Side-chain replacements in a nanobody directed at Rpo5

The starting design is a 125-residue nanobody set against the DNA-directed RNA polymerase subunit Rpo5 from unclassified Theionarchaea, or possibly one domain of it. Binding was never measured: every structure and effect described here is a computed prediction.

Target sequence: MKFDPTHHEIVPEHIKLEDEEVEKLLKDYDITKDKLPLIKVTDPIVKAIGAKPGQVLKIVRKGSPAGEAVAYRLVVK

Starting nanobody sequence: QVQLVESGGGSVQAGGSLRLSCAASGSIRSLSLVGWFRQAPGKEREGVAALDIAIGFPYYADSVKGRFTVSLDNAKNTVYLQMNSLKPEDTALYYCAASTIFSSGALPPEEYDYWGQGTQVTVSA

The two are predicted to dock like this:
């Protein structure tokens, strides 16, 4: 099979959350920031969007077979 | 500590298919990245495919794009590598690896902290 439909999949959106959004997220999930999954500040996507250590990213993938998938990651050095 | 166990390797003729499985000792949802690597004798270990566990987004090496598919089965706590249209060049020891820290450069082995023991794949002409 030469055609691969995955070449048409939309790249996940990476959104820097504001401090108020982060506080709501942590309260809603009843967790502290250190319990979030991590992504390094050296990551090419983190560099591209200008995110800094301590910021939280919301990742949205809309083209998955299950519809929309959302994850949160804390930027670390 | 995460322990990873690969299975599903074997011998197949060129053009054939195999499905590799990677089972994790803990919940696979606690990982950020699960990858498949391979190493032929005398060569460096190379990334083949990887999966962003949180959102299901796949990464592939150019050499396997369109032929291999990585996927997650949450109910079985297992990541799969479906390998189709196999070539003799795919012959290698295949490893499952995982990281708790995500990297969008998902194929370098340096991004991975936990490694399985490997499962042999042999593709004959």
């Amino acid at each position: 099979m030469k055609f691969d439909p995955t070449h048409h999949e939309i790249v996940p959106e990476h959104i820097k959350l504001e401090d108020e959004e982060v506080e709501k997220l942590l309260k809603d999930y009843d967790i502290t920031k250190d319990k979030l999954p991590l992504i390094k500040v050296t990551d090419p996507i983190v560099k591209a969007i200008g995110a800094k250590p301590g910021q939280v990213l919301k990742i949205v993938r809309k083209g998955s077979p299950a519809g929309e998938a959302v994850a949160y990651r804390l930027v670390v050095k | 500590q995460v322990q990873l166990v690969e299975s599903g390797g074997g011998s197949v003729q060129a053009g054939g298919s195999l499905r590799l499985s990677c089972a994790a000792s803990g919940s696979i949802r606690s990982l950020s990245l699960v990858g498949w690597f391979r190493q032929a004798p005398g060569k460096e270990r190379e990334g083949v495919a990887a999966l962003d566990i949180a959102i299901g987004f796949p990464y592939y090496a150019d050499s396997v794009k369109g032929r291999f598919t990585v996927s997650l089965d949450n109910a079985k706590n297992t990541v799969y590598l479906q390998m189709n249209s196999l070539k003799p060049e795919d012959t290698a020891l295949y490893y499952c690896a995982a990281s708790t820290i995500f990297s969008s450069g998902a194929l370098p082995p340096e991004e991975y902290d936990y490694w399985g023991q490997g499962t042999q794949v042999t593709v004959s002409a």

Numbering runs sequentially along each chain and follows no antibody scheme. The nanobody sits on the target through two loops. In CDR2, Asp52 forms a salt bridge with the target's Arg73, while the backbones of Ile55 and Gly56 hydrogen-bond to its Arg61. Ile55 also lies against the target's Pro12, Ile59, Arg61, Ala69 and Ala71, and Phe57 against its Glu9, Pro12 and Arg61.

In CDR3, Ile101 rests on the target's Leu38 and Lys40. Phe102 pairs backbone to backbone with Leu38 of that strand and presses against the target's Ile39 and Arg73. Ser104 hydrogen-bonds to the target's Asp43 and touches its Ile45. Each variant is made from, and compared with, the best design so far, called the incumbent.

1. The takeaway for Ile55Leu with Thr100Pro is that predicted binding deteriorates. Ile55 fills a largely nonpolar patch around the target's Pro12 and Ala69, whereas Thr100 in CDR3 has no consistent contact. The variant cannot be placed with confidence. Leucine's different branching may fit poorly, or proline may constrain CDR3, but the two effects cannot be separated. Neither replacement is kept.

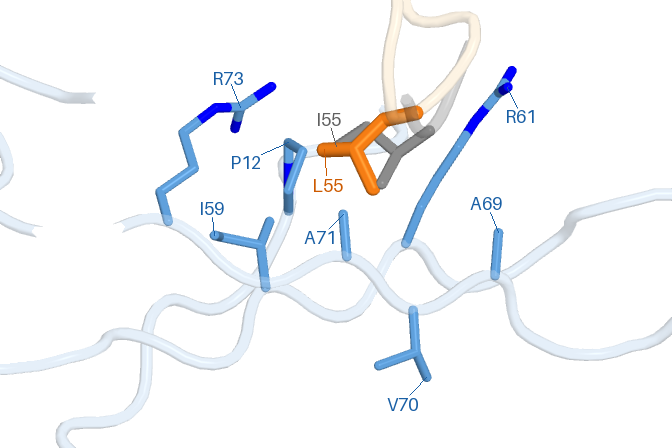
Ile55Leu near the target's Pro12, Ile59, Arg61, Ala69 and Ala71, with the old side chain in gray, the new one in orange and target residues in blue. Dashes in these pictures mark polar contacts in a single prediction; the description keeps to bonds found in a majority of the models.

2. What Phe57Leu does to modelled binding is strengthen it. Leucine preserves the CDR2 packing against the target's Pro12 and Arg61 and gives up the ring's contact with Glu9. A smaller aliphatic group may cover the useful surface without pressing on that acidic residue. This variant becomes the incumbent.

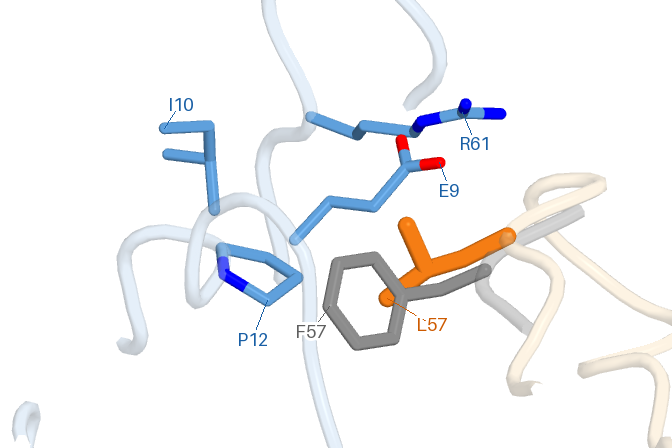
Phe57Leu beside the target's Glu9, Ile10, Pro12 and Arg61.

3. After Ser32Thr and Tyr59Leu, the predicted interface is plausibly far less stable. Ser32 in CDR1 only grazes the target's Pro37 and Leu38, and Tyr59 in CDR2 has no lasting contact, yet the variant has no reliable placement. These sparse contacts do not explain the loss, which cannot be assigned to either replacement. Both are discarded.

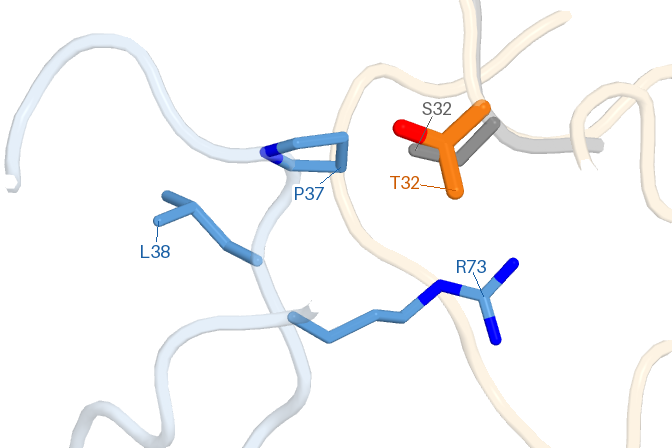
Ser32Thr beside the target's Pro37, Leu38 and Arg73.

4. The computed verdict on Asp52Glu is greatly reduced binding. Aspartate forms the salt bridge with the target's Arg73, and although glutamate carries the same charge, no dependable complex emerges. The extra methylene probably puts the carboxylate in the wrong place, suggesting that reach matters as well as charge. Asp52 stays.

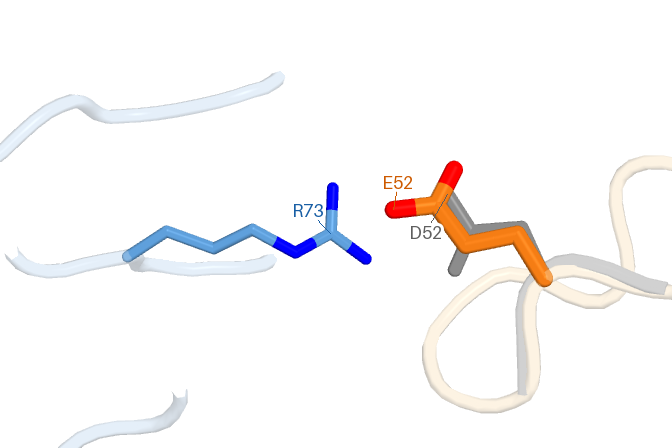
Asp52Glu and the target's Arg73, with the variant laid onto the earlier design's pose.

5. Taken alone, Ile101Trp may well bind far less tightly than the incumbent, according to the prediction. Isoleucine lies along the target's strand at Leu38, Ile39 and Lys40; with tryptophan, the nanobody's position becomes uncertain. The bulky indole may prevent the close approach that the neighbouring backbone pairing requires. Ile101 is retained.

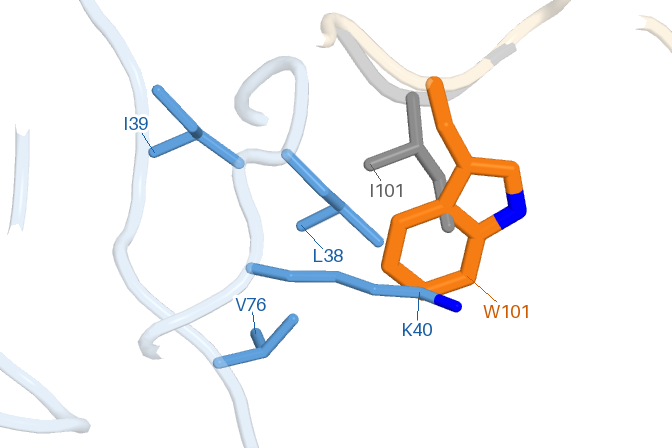
Ile101Trp beside the target's Leu38, Ile39, Lys40 and Val76.

6. For Gly56Arg, the upshot is that predicted binding holds roughly steady. The hydrogen bond to the target's Arg61 comes from the backbone, so arginine makes it as glycine does. The new side chain adds no contact, and the binder's Ile55 loses touch with the target's Ala71. The position appears to have room for a side chain, but with no clear gain the incumbent keeps glycine.

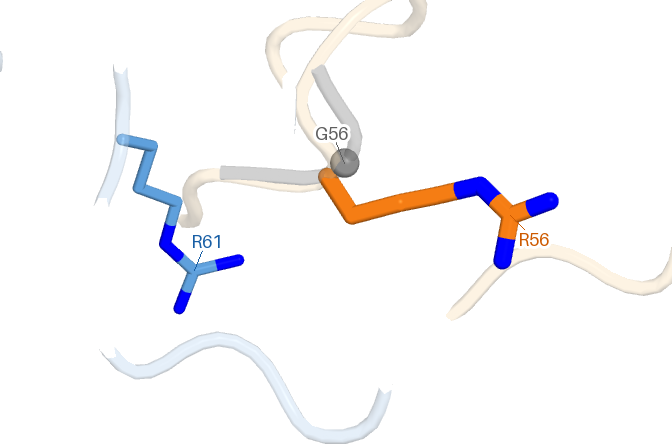
Gly56Arg beside the target's Arg61.

7. The modelled effect of Leu107Ile on binding is to weaken it severely. Leu107 in CDR3 has no persistent target contact. Isoleucine gains one with the target's Phe3, but the pose shifts and the binder's Ile55 parts from the target's Ala71. Branching closer to the backbone may reshape the loop, so that the new contact comes at the expense of the overall fit. Leu107 remains.

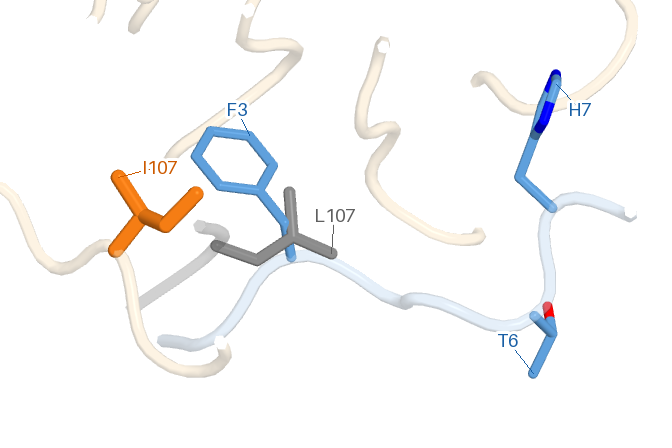
Leu107Ile near the target's Phe3, Thr6 and His7.

8. With Phe102Leu, the computed interface is plausibly much less stable. Phenylalanine packs against the target's Ile39 and Arg73 while its backbone pairs with Leu38. The leucine variant finds no convincing position. Its shorter, forked side chain may be unable to bridge Ile39 and Arg73, even though it is hydrophobic. The replacement is dropped.

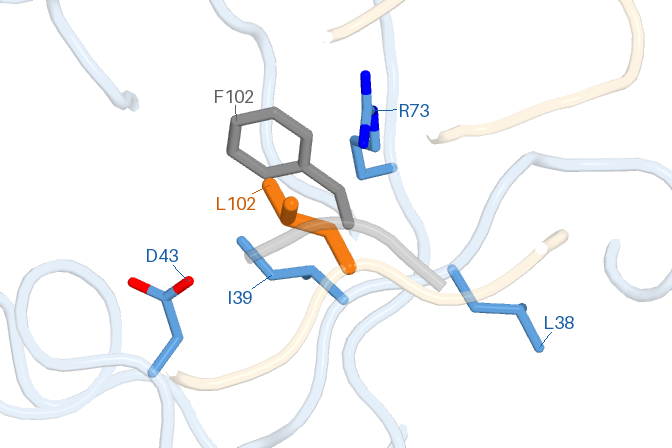
Phe102Leu among the target's Leu38, Ile39, Asp43 and Arg73.

9. The verdict on Ile55Phe is sharply reduced binding in the prediction. Isoleucine sits among the target's Pro12, Arg61, Ala69 and Ala71, with its backbone bonded to Arg61. Phenylalanine leaves the complex poorly defined, perhaps because the patch cannot accommodate a rigid ring. Together with the less direct evidence of variant 1, this suggests a site sensitive to shape, and Ile55 is kept.

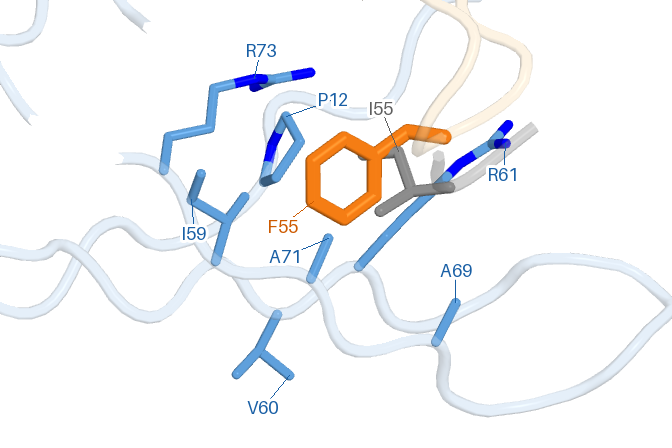
Ile55Phe among the target's Pro12, Ile59, Arg61, Ala69 and Ala71.

10. On its own, Ser103Asn may well bind more tightly than the incumbent, as modelled. Serine only brushes the target's Asp43, whereas asparagine packs against it and hydrogen-bonds to the target's Thr42. The target's Lys40 also gains a backbone pairing with the binder's Phe102 and a salt bridge with its Glu111. The binder's Ile55 and Ser104 lose their contacts with Ala71 and Ile45, respectively. The longer polar side chain seems to seat CDR3 more fully along the strand, and the variant becomes the incumbent.

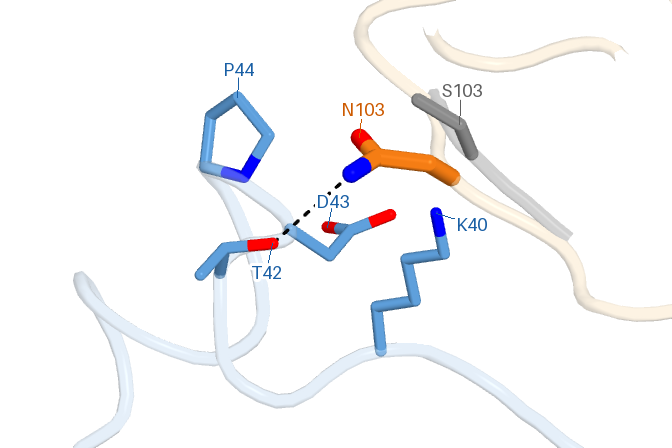
Ser103Asn beside the target's Lys40, Thr42, Asp43 and Pro44.

11. The takeaway for Pro108Lys is that computed binding deteriorates drastically. Pro108 makes no regular contact with the target, yet the lysine variant cannot be positioned reliably. Contacts offer no explanation, although proline's restricted backbone may help hold CDR3 in shape. Pro108 stays.

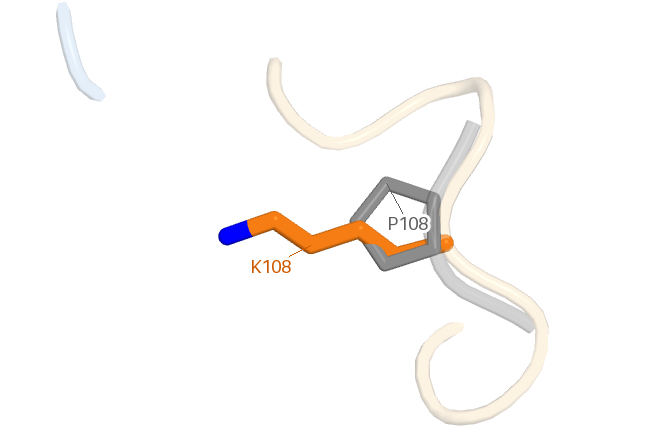
Pro108Lys, with the variant laid onto the earlier design's pose and no target residue close enough to draw.

12. What Ser99Thr does to predicted binding is weaken it greatly. Ser99, near the beginning of CDR3, has no stable target contact, and threonine yields no trustworthy complex. The added methyl group might crowd the base of the loop, but the contacts do not establish a cause. Serine is retained.

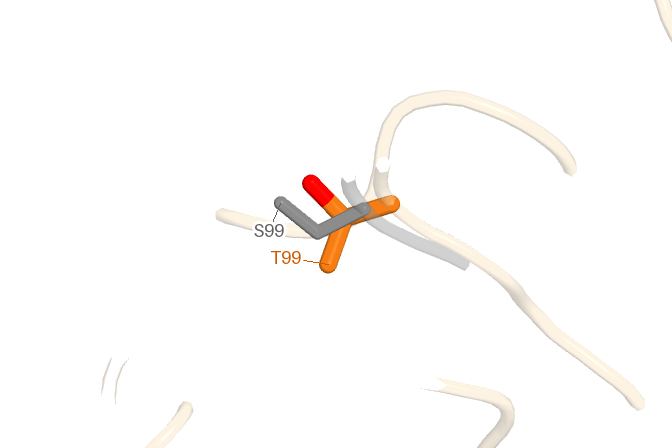
Ser99Thr, with no target residue close enough to draw.

13. The modelled interface after Ser104Gly is plausibly far less stable. Serine hydrogen-bonds to the target's Asp43 through both backbone and side chain, while the glycine variant has no well-defined placement. Glycine removes a hydroxyl well suited to a carboxylate and adds flexibility, either of which could loosen this anchor. Ser104 remains.

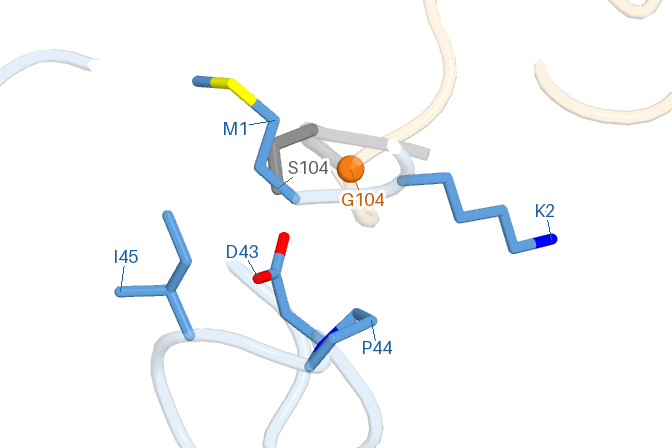
Ser104Gly near the target's Asp43, Pro44 and Ile45.

14. The prediction's verdict on Ser32Leu is much reduced binding. Serine lightly touches the target's Leu38, and a larger hydrophobic residue here leaves the complex unresolved. There may be little room between CDR1 and the target, a reading compatible with variant 3, where threonine was not tested alone. The incumbent keeps Ser32.

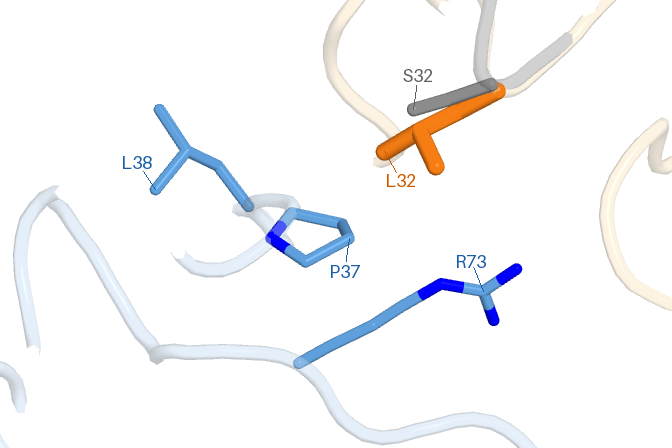
Ser32Leu near the target's Pro37, Leu38 and Arg73, with the variant laid onto the earlier design's pose.

15. By itself, Asn103Leu is predicted to bind, in all likelihood, far less tightly than the incumbent. Asparagine hydrogen-bonds to the target's Thr42 and lies against its Asp43; with leucine, no credible arrangement emerges. The two side chains are similar in size, which points to polarity as the property this site favors. Asn103 is kept.

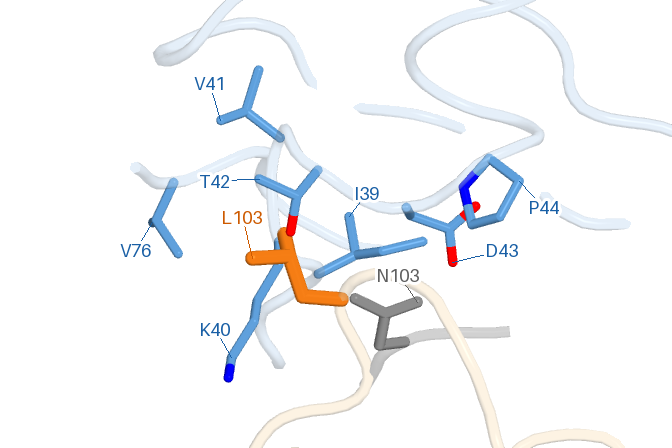
Asn103Leu near the target's Lys40, Thr42, Asp43 and Pro44, with the variant laid onto the earlier design's pose.

16. The upshot of Leu57Trp is that modelled binding deteriorates substantially. Tryptophan retains leucine's contacts with the target's Pro12 and Arg61 and extends to its Ile10 and Val11. The added contacts do not explain the outcome, but leucine has now surpassed both aromatic residues here, suggesting that bulk against this target loop carries a cost. Leu57 stays.

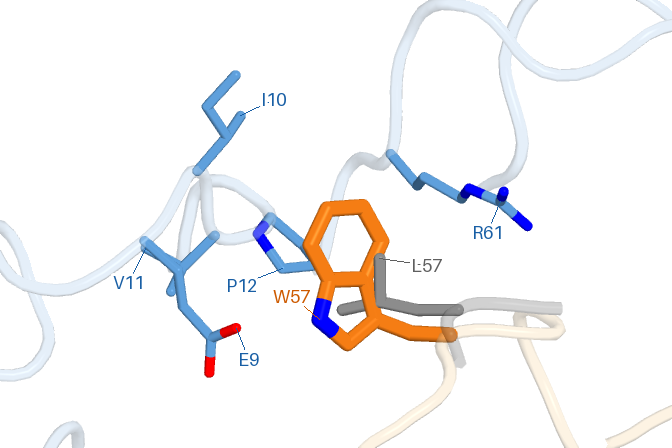
Leu57Trp beside the target's Glu9, Ile10, Val11, Pro12 and Arg61.

17. Together, Phe102Met and Gly105Leu strengthen predicted binding. Methionine preserves phenylalanine's backbone pairing with the target's Leu38 and Lys40 and its packing against Ile39 and Arg73. Its long, flexible chain may span a space that leucine in variant 8 could not. At position 105, leucine rests against the target's helical Pro44, which glycine scarcely reaches, and so may bury more nonpolar surface. Neither replacement can be credited separately, and both pass into the new incumbent.

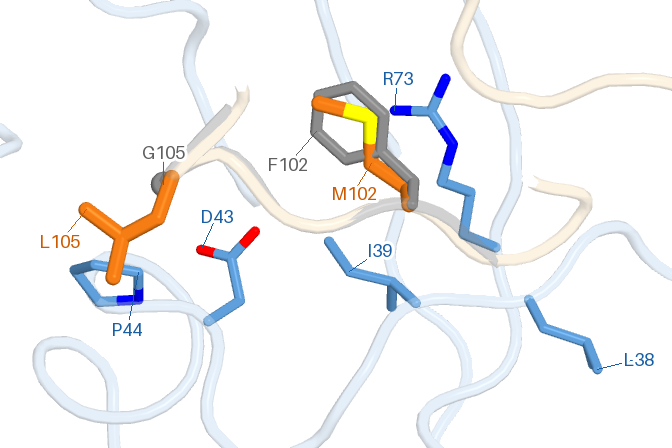
Phe102Met and Gly105Leu beside the target's Leu38, Ile39, Asp43, Pro44 and Arg73.

18. When Asn103Leu is made in this new background, the computed interface is plausibly much less stable. In the incumbent, asparagine still lies against the target's Asp43 but no longer shows the hydrogen bond to Thr42. Leucine again gives no reliable complex, so that bond is unlikely to be the whole explanation. A nonpolar group beside the Asp43 carboxylate may itself be unfavorable. Asn103 remains.

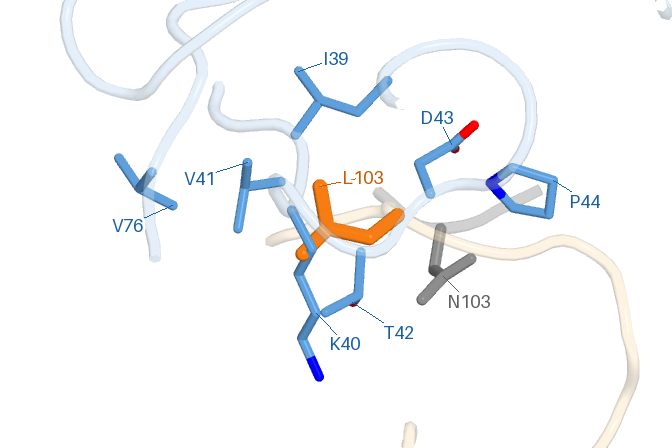
Asn103Leu near the target's Ile39, Thr42, Asp43 and Pro44, with the variant laid onto the earlier design's pose.

19. The modelled verdict on Ser104Lys is severely reduced binding. Serine hydrogen-bonds to the target's Asp43, and although lysine offers a complementary charge, the variant cannot be confidently placed. Considered alongside the glycine result, this suggests a need for a short hydrogen-bond donor close to the backbone, which a long cationic chain cannot supply. Ser104 is retained.

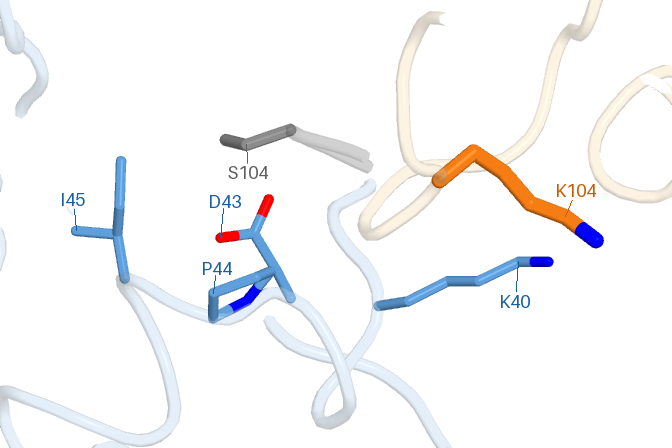
Ser104Lys near the target's Lys40, Asp43, Pro44 and Ile45, with the variant laid onto the earlier design's pose.

The best design overall is variant 17, which carries Phe57Leu, Phe102Met, Ser103Asn and Gly105Leu. It is predicted to bind far better than the starting nanobody, and its interface is modelled with confidence.

Final nanobody sequence: QVQLVESGGGSVQAGGSLRLSCAASGSIRSLSLVGWFRQAPGKEREGVAALDIAIGLPYYADSVKGRFTVSLDNAKNTVYLQMNSLKPEDTALYYCAASTIMNSLALPPEEYDYWGQGTQVTVSA

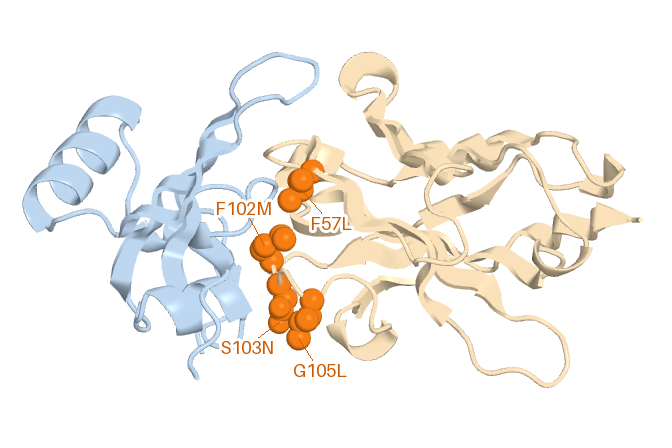
The whole final complex, with the target in pale blue, the binder in pale orange and the side chains that differ from the start as orange spheres.

The predictions favor a binder that holds this target through two closely fitted loops. In CDR2, they favor a short acidic side chain, Asp52, opposite the target's Arg73, and medium-sized aliphatic residues, Ile55 and Leu57, over its Pro12 and Arg61. The binder's backbone at positions 55 and 56 supplies hydrogen bonds to Arg61, and position 56 tolerates either glycine or arginine.

In CDR3, they favor Ile101 along the target's strand from Leu38 to Lys40, followed by a long hydrophobic residue, methionine or phenylalanine, that pairs with the strand and reaches Ile39 and Arg73. The target's Asp43 is best met by small polar side chains, Asn103 and Ser104, and its Lys40 by the acidic Glu111. Leu105 covers the target's Pro44, although its contribution was never isolated from that of Met102.

The predictions disfavor aromatic bulk at binder positions 55, 57 and 101, a longer acid at 52, leucine at 32, 102 or 103, and glycine or lysine at 104. They also favor leaving Ser99, Leu107 and Pro108 unchanged, since these residues appear to matter despite having no steady contact with the target.